# Side-chain swaps in an antibody Fv against a carrier domain-containing protein

The target is a carrier domain-containing protein with this sequence: MWDPQFEQILRDYLPFLSADEPLTEDINLREHGLDSLAMVELLANLENAFAVRFVDEALKLETFQSPGVLWSTLSGLTAANA

The starting Fv, numbered sequentially along each chain, is: VH: QVQLVQSGAEVKKPGSSVKVSCKASGGFGKKAFISWVRQAPGQGLEWMGWIFLGLGITNYAQKFQGRVIITADESSNTAYMELNSLKSEDTAVYYCAKLPRIFFSSINDDDEDDPDIWGQGTMVTVSS VL: DIVLTQTPLSLPVSLGDQASISCRSSQSLLHSNGNNYLHWYLQKPGQSPKLLIYKASNRSSGVPDRFSGSGSGTDFTLKISRVEAEDLGVYFCSQFSARSPQTFGAGTKLELK

Here is the predicted structure of the unmutated complex.
Amino acid sequence: MWDPQFEQILRDYLPFLSADEPLTEDINLREHGLDSLAMVELLANLENAFAVRFVDEALKLETFQSPGVLWSTLSGLTAANA
Amino acid sequence: QVQLVQSGAEVKKPGSSVKVSCKASGGFGKKAFISWVRQAPGQGLEWMGWIFLGLGITNYAQKFQGRVIITADESSNTAYMELNSLKSEDTAVYYCAKLPRIFFSSINDDDEDDPDIWGQGTMVTVSS
Amino acid sequence: DIVLTQTPLSLPVSLGDQASISCRSSQSLLHSNGNNYLHWYLQKPGQSPKLLIYKASNRSSGVPDRFSGSGSGTDFTLKISRVEAEDLGVYFCSQFSARSPQTFGAGTKLELK
Repeated sequence: MWDPQFEQILRDYLPFLSADEPLTEDINLREHGLDSLAMVELLANLENAFAVRFVDEALKLETFQSPGVLWSTLSGLTAANA
Repeated sequence: QVQLVQSGAEVKKPGSSVKVSCKASGGFGKKAFISWVRQAPGQGLEWMGWIFLGLGITNYAQKFQGRVIITADESSNTAYMELNSLKSEDTAVYYCAKLPRIFFSSINDDDEDDPDIWGQGTMVTVSS
Repeated sequence: DIVLTQTPLSLPVSLGDQASISCRSSQSLLHSNGNNYLHWYLQKPGQSPKLLIYKASNRSSGVPDRFSGSGSGTDFTLKISRVEAEDLGVYFCSQFSARSPQTFGAGTKLELK
């Protein structure tokens, strides 16, 4: 579904998701503990790990609503660089 | 070549409010931290808060929570800091600063034009 | 909040001296990506602060080689190998993270004896 590194990074920002719970594409990231300040740090870490920049349509709050939306946005940015 | 130009000095009475502006001559960009820092006469630097542009996320120092409002107007490339319920101890020079991207990321960045940039400072005097 | 403690608070020197300034953090500033998010600023009289060193050891553009930063975790040092007149002023360490308040050390005034 997604790169394992994406899940490793994202789980660090979800304190209300247990390590043994699956990270599914439709969970609500905010409800699992991704607050607004953590969102900024998550953005920076993903940009670093995947060598991309979140700009324009990618840089909006809706991008961070679920793992599916976030991964779809991130993978689109990496494909544009390829 | 971004420059941050702040609004002019202000003299205020206790209990009033002040709103300091910070205009970026080449624009801030949509993904930038604009930090507000003050310095009382003869004192060190005290962080008040920042705004993360693009997402509009703010973070305020606990000391100023409830008294400070940081905003930005994208159309005018201007950030604002409003401090309410002024006291004599709020007399200080107020700075805005655009924090460099390297503070947020370890990505090797070919854009060497992302320097640390500070406004000239705005003296706010609160006479008791 | 992360507290940064600078020592000394005043550092009298003669021109040409080596100078050393310490900054200790109440919490580790070492990030999982291997970077220490500790920065050094110089504020000359009547001026805004200017960045000297970012991420503990990296000189900002235009900063002379006589400035060096070192340290990791909670203990950091700024060194000036040969103090020049233009180096006089107040030095601040600072930490920044998107998830924590930005904080500053109290400052170290580098001044002539």

Every statement about binding here comes from a prediction, with structures and outcomes alike computed rather than measured.

## The heavy-chain loops

The first mutant changes heavy lysine 31 to arginine, serine 106 to alanine and isoleucine 107 to serine, and is predicted to be neutral. Heavy Arg31 keeps the salt bridge to target Glu47 and packs against that residue instead of target Leu59. The smaller CDR-H3 side chains give up a hydrogen bond to target Asn48 and most of their packing with Asn48 and Arg53. The starting design remains the current lead.

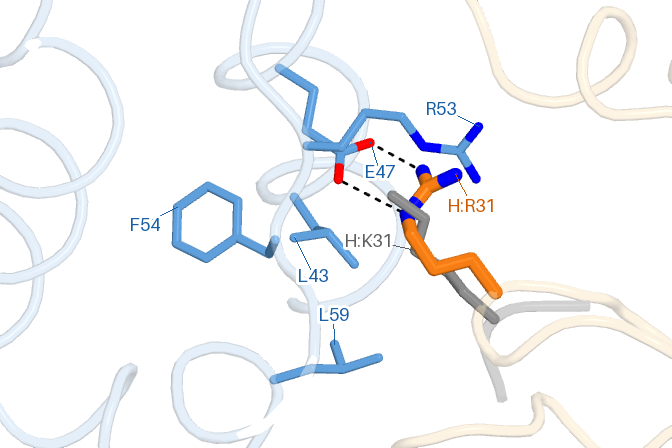
Heavy lysine 31 (gray) to arginine (orange), with target Glu47, Arg53 and Leu59 in blue. In every panel, a dashed line is a polar contact in that particular model; the text counts only contacts that most of the models share.

Swapping heavy isoleucine 57 to glutamine gives a large predicted loss. The isoleucine rests against target Ser36 and Val40, whereas the mutant cannot be placed reliably on the target. A polar amide probably suits this partly nonpolar helix face poorly.

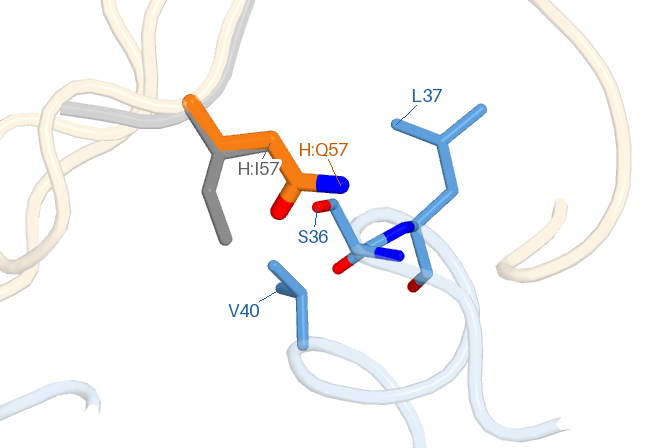
Heavy isoleucine 57 to glutamine, laid onto the earlier pose, with target Ser36, Leu37 and Val40.

Four heavy swaps come together: lysine 31 to arginine, isoleucine 57 to valine, phenylalanine 104 to leucine and asparagine 108 to glutamate. Predicted affinity increases. In a shifted pose, heavy Arg31 keeps the bridge to target Glu47 and adds a hydrogen bond to the backbone of target Phe54, as its broad guanidinium group allows. Heavy Val57 meets target Ser36 and Leu61. Heavy Leu104 lies against target Val40 and Glu41, where phenylalanine only grazed Ala44, and heavy Glu108 makes no lasting contact. No single swap can take the credit, and all four pass into the current lead.

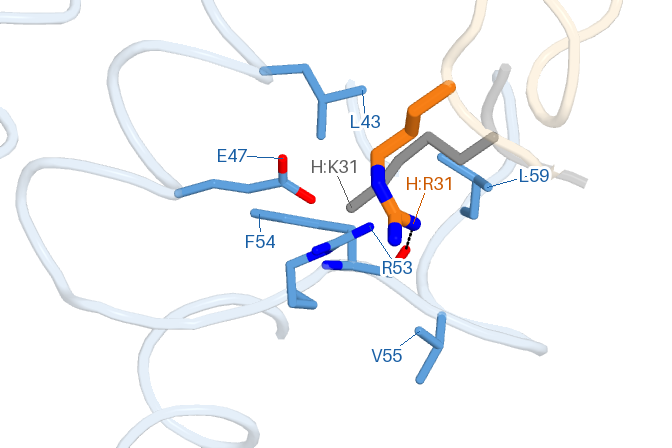
Heavy lysine 31 to arginine, with target Glu47, Arg53, Phe54 and Leu59.

Changing heavy arginine 101 to methionine is predicted to be beneficial. The arginine only brushes target Ala44 and the methionine has no steady partner, so their contacts explain little. Elsewhere, heavy Ser106 gains packing with target Glu41 as light Ala98 loses it. Removing an unpaired charge beside the interface may help. Heavy Met101 is carried forward.

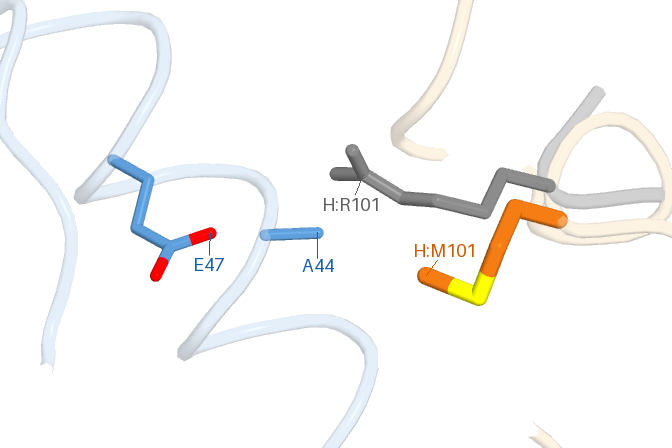
Heavy arginine 101 to methionine, with target Ala44 and Glu47.

## Around target Val40, Leu43 and Glu47

With heavy phenylalanine 33 to tyrosine, phenylalanine 52 to leucine and leucine 104 to tryptophan, the modelled interaction gets weaker. All three original side chains press on target Val40. After the pose shifts, heavy Tyr33 hardly reaches it, heavy Leu52 holds it but loses target Leu43, and heavy Trp104 merely skims target Glu47. Thinner cover of this hydrophobic patch is the likely cause, and the swaps are dropped.

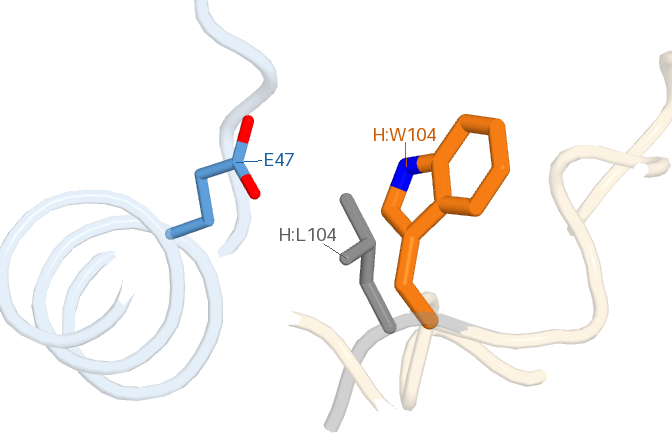
Heavy leucine 104 to tryptophan beside target Glu47, with the old binder laid onto the new pose.

The single swap of heavy arginine 31 to leucine makes a much poorer predicted binder. Leucine finds nonpolar contacts with target Leu43 and Leu59, but forfeits the Glu47 salt bridge, the Phe54 backbone hydrogen bond and packing with Arg53. These interactions appear to be worth more than the new packing, even though the arginine sits near the like charge of target Arg53.

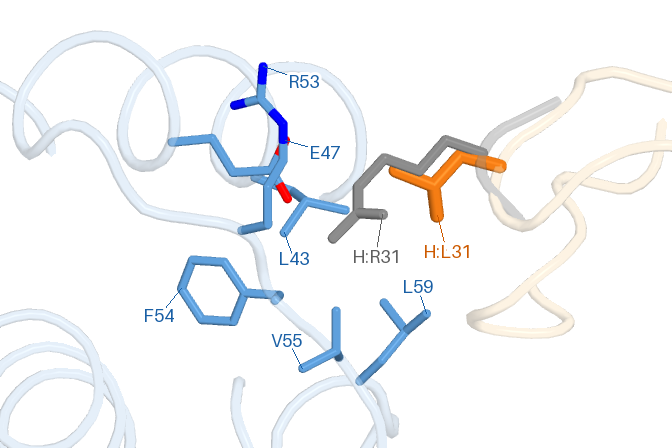
Heavy arginine 31 to leucine, with target Leu43, Glu47, Arg53, Phe54 and Leu59.

The next mutant combines heavy arginine 31 to valine, leucine 55 to serine and isoleucine 107 to leucine with light phenylalanine 96 to leucine. Predicted affinity decreases sharply, and no dependable pose emerges. Valine cannot pair with target Glu47, and serine lacks the bulk that heavy Leu55 sets against target Met39, Leu59, Lys60 and Phe64. Either could account for the loss. Less is at stake at heavy Ile107, which contacts target Ala44, and light Phe96, which grazes target Leu37.

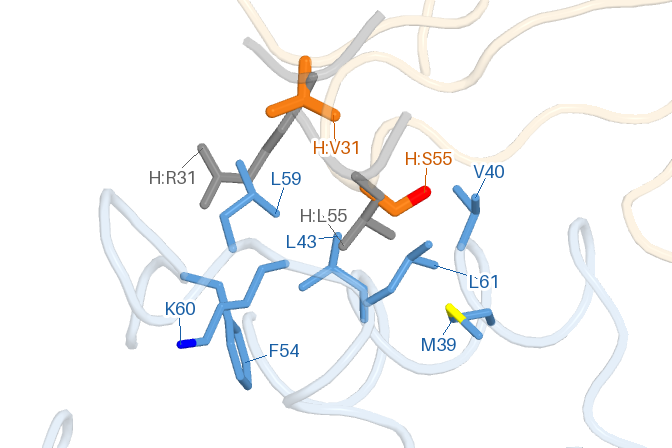
Heavy leucine 55 to serine and arginine 31 to valine, laid onto the earlier pose, with target Met39, Phe54, Leu59 and Lys60.

A large predicted loss follows from heavy phenylalanine 52 to isoleucine, threonine 58 to isoleucine and serine 105 to threonine. Heavy Ile52 keeps target Val40 but, like leucine before it, misses Leu43. The backbone hydrogen bond from heavy position 58 to target Ser36 disappears, and heavy position 105 trades hydrogen bonds with target Glu41 for packing against Ala44. The pose moves, taking heavy Phe33 off target Leu37 and Val40, so several losses may contribute.

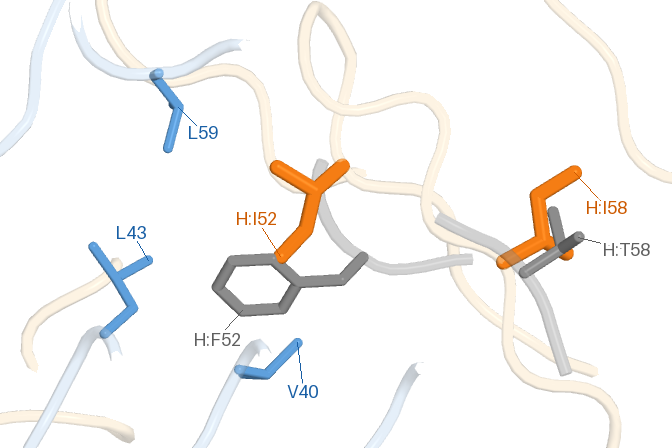
Heavy phenylalanine 52 to isoleucine and threonine 58 to isoleucine, with target Val40, Leu43 and Leu59.

## CDR-H2 and its neighbours

Heavy tryptophan 50 to glutamine, together with light serine 97 to isoleucine and alanine 98 to phenylalanine, is predicted to be deleterious. The indole covers target Ser36 and Leu37, while glutamine engages neither. In the altered pose, light Ile97 has no steady contact, and light Phe98 leans on target Glu41, which alanine scarcely reached. That addition seems too small to offset the missing ring.

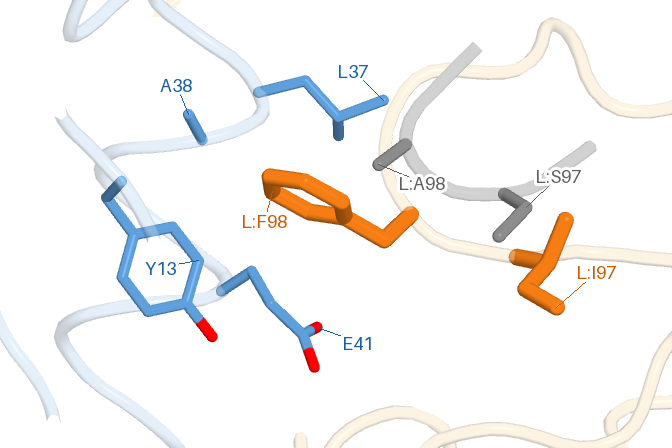
Light alanine 98 to phenylalanine and serine 97 to isoleucine, with target Leu37, Ala38 and Glu41.

When heavy tryptophan 50 to phenylalanine is joined by heavy leucine 55 to lysine, leucine 104 to serine and serine 106 to asparagine, the modelled interaction gets much weaker. There is no trustworthy pose, so only the old contacts offer clues. The swaps disturb packing against target Leu37 and Val40 and hydrogen bonds to target Glu41. Heavy Lys55 would also bring a charge to a largely hydrophobic site beside target Lys60, a plausible but unisolated cause.

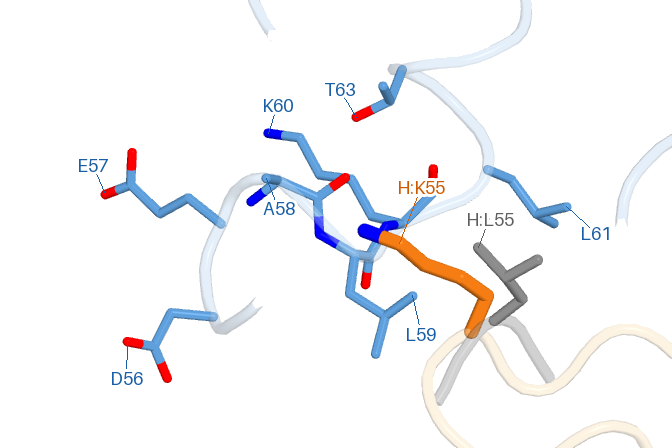
Heavy leucine 55 to lysine, laid onto the earlier pose, with target Leu59, Lys60 and Leu61.

On its own, heavy phenylalanine 52 to glycine is predicted to be strongly deleterious. The ring spans target Val40 and Leu43, whereas glycine retains only a trace of contact with Val40, and the pose shifts. This mutant isolates the position and suggests that the ring anchors the binder on the helix.

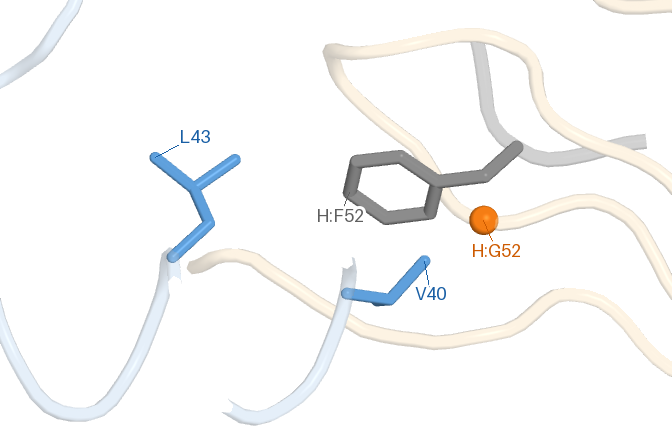
Heavy phenylalanine 52 to glycine, with target Val40 and Leu43.

Enlarging heavy leucine 55 to tyrosine yields a poorer predicted binder. Tyrosine keeps target Met39, Leu59, Lys60 and Phe64 and adds Val40 and Leu61. However, the binder moves: heavy Phe33 leaves target Leu37, heavy Trp50 leaves target Ser36, and heavy Lys30 loses its salt bridge to target Asp56. The contacts do not settle the cause, but a larger, hydroxyl-bearing ring may fit less well despite touching more.

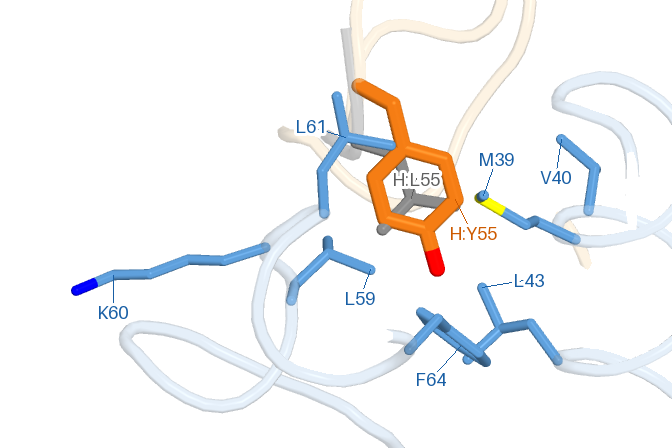
Heavy leucine 55 to tyrosine, with target Met39, Val40, Leu59, Lys60, Leu61 and Phe64.

## CDR-H3, CDR-L3 and the rim

Turning heavy leucine 104 to asparagine leaves predicted affinity essentially unchanged. Packing against target Val40 and Glu41 gives way to faint contact with Ala44 and Asn48. As the pose adjusts, heavy Leu55, Val57 and Met101 pick up target Leu61, Val40 and Leu43 respectively, which may compensate. Heavy Lys30, Phe33 and Trp50 shed the same contacts as in the preceding mutant, so those contacts appear dispensable. The current lead keeps leucine.

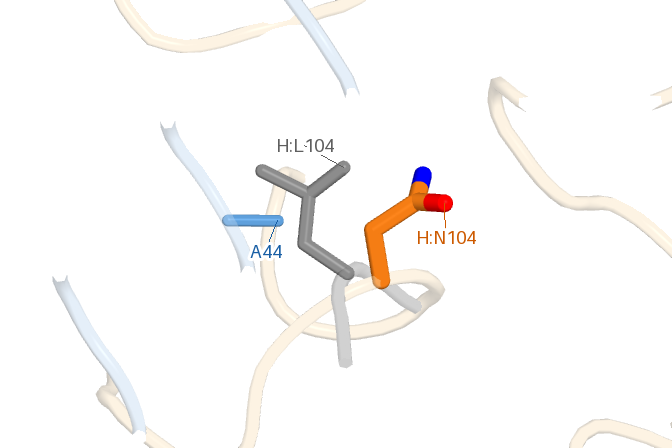
Heavy leucine 104 to asparagine beside target Ala44, with the old binder laid onto the new pose.

Trimming heavy isoleucine 107 to valine is predicted to be neutral. Contact with target Ala44 loosens, while light Ala98 regains target Glu41. The extra carbon seems to matter little, and isoleucine stays.

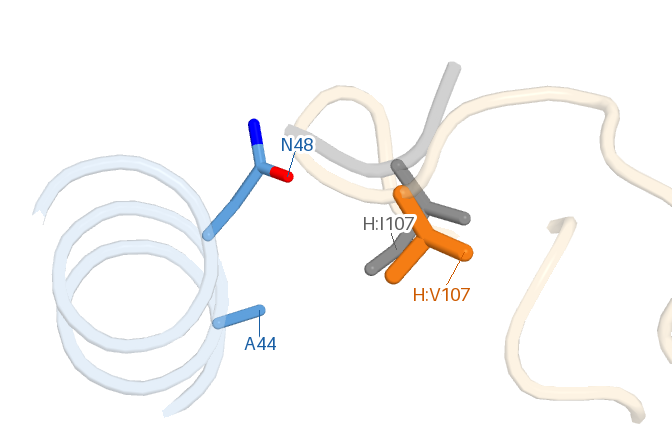
Heavy isoleucine 107 to valine, with target Ala44 and Asn48.

Heavy glycine 29 to serine, threonine 58 to isoleucine and serine 106 to asparagine together bring a predicted gain. Heavy position 29 has no steady contact before or after, and heavy Ile58 loses the backbone bond to target Ser36 and just brushes Leu37. Heavy Asn106 exchanges serine's contacts with target Glu41, Ala44 and Asn45 for a backbone hydrogen bond to Asn48. In the new pose, heavy Phe52 reaches target Leu59, heavy Leu55 reaches target Leu61 and heavy Val57 reaches target Leu37. Better seating of CDR-H2 may outweigh the lost polar bonds, although no swap is isolated. This mutant becomes the current lead.

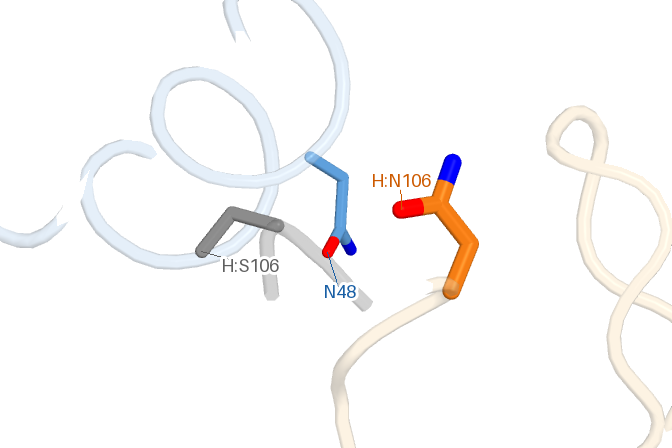
Heavy serine 106 to asparagine beside target Asn48, with the old binder laid onto the new pose.

Another mutant carries heavy glycine 54 to isoleucine, asparagine 59 to glutamine and leucine 104 to isoleucine, plus light arginine 99 to glycine. The predicted loss is large. Light Gly99 surrenders the salt bridge and packing with target Glu41, and heavy Gln59 loses target Leu37. Heavy position 104 stays marginal. Heavy Ile54 gains target Leu59, but all three CDR-H2 contacts just acquired vanish, including that of heavy Phe52 with the same leucine. Both the missing charge pair and crowding of the loop could contribute.

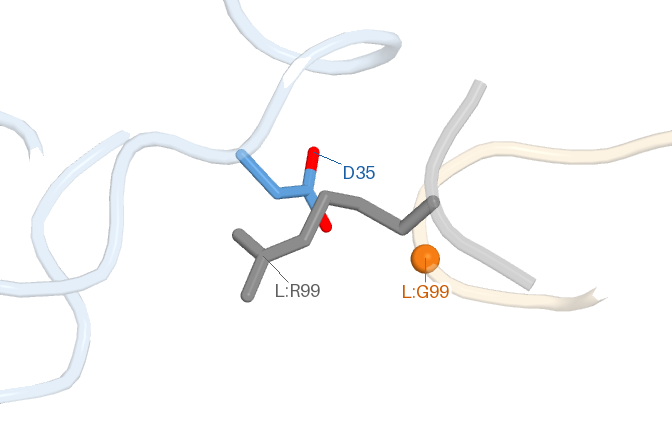
Light arginine 99 to glycine and target Asp35, with the old binder laid onto the new pose.

## The whole interface

The best design overall is: VH: QVQLVQSGAEVKKPGSSVKVSCKASGGFSKRAFISWVRQAPGQGLEWMGWIFLGLGVINYAQKFQGRVIITADESSNTAYMELNSLKSEDTAVYYCAKLPMIFLSNIEDDDEDDPDIWGQGTMVTVSS VL: DIVLTQTPLSLPVSLGDQASISCRSSQSLLHSNGNNYLHWYLQKPGQSPKLLIYKASNRSSGVPDRFSGSGSGTDFTLKISRVEAEDLGVYFCSQFSARSPQTFGAGTKLELK

It differs from the start by heavy Ser29, Arg31, Val57, Ile58, Met101, Leu104, Asn106 and Glu108. It is a far better predicted binder, although its modelled interface is only moderately confident.

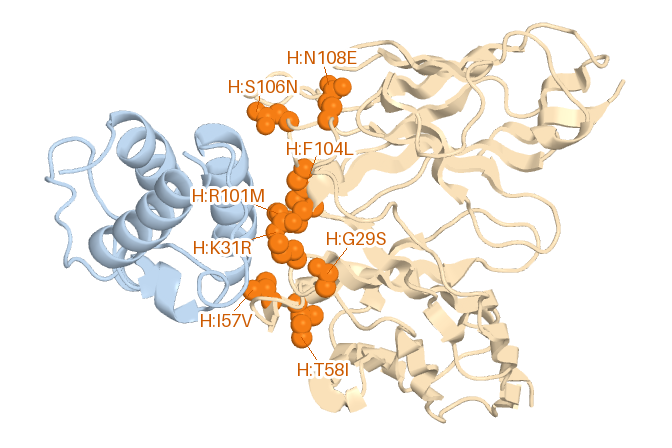
The final complex, with the target pale blue, the binder pale orange and side chains that differ from the start as orange spheres.

The predictions favor a hydrophobic CDR-H2 over target Leu37, Met39, Val40, Leu43, Leu59, Leu61 and Phe64. Single swaps support phenylalanine at heavy 52, leucine at heavy 55 and a branched nonpolar residue at heavy 57. At the edge of this patch they favor arginine at heavy 31, paired with target Glu47, and methionine over arginine at heavy 101. Combined mutants suggest, less firmly, keeping heavy Phe33, Trp50 and Asn59 against target Val40 and Leu37, and light Arg99 against target Glu41.

Heavy positions 104, 106 and 107 appear more tolerant. Swaps at heavy 58 and 106 occur in both gains and losses, so they should be judged with their companions. The predictions disfavor polar or charged side chains at heavy 55 and 57, extra bulk at heavy 55, loss of the ring at heavy 52, and removal of the positive charges facing target Glu41 and Glu47.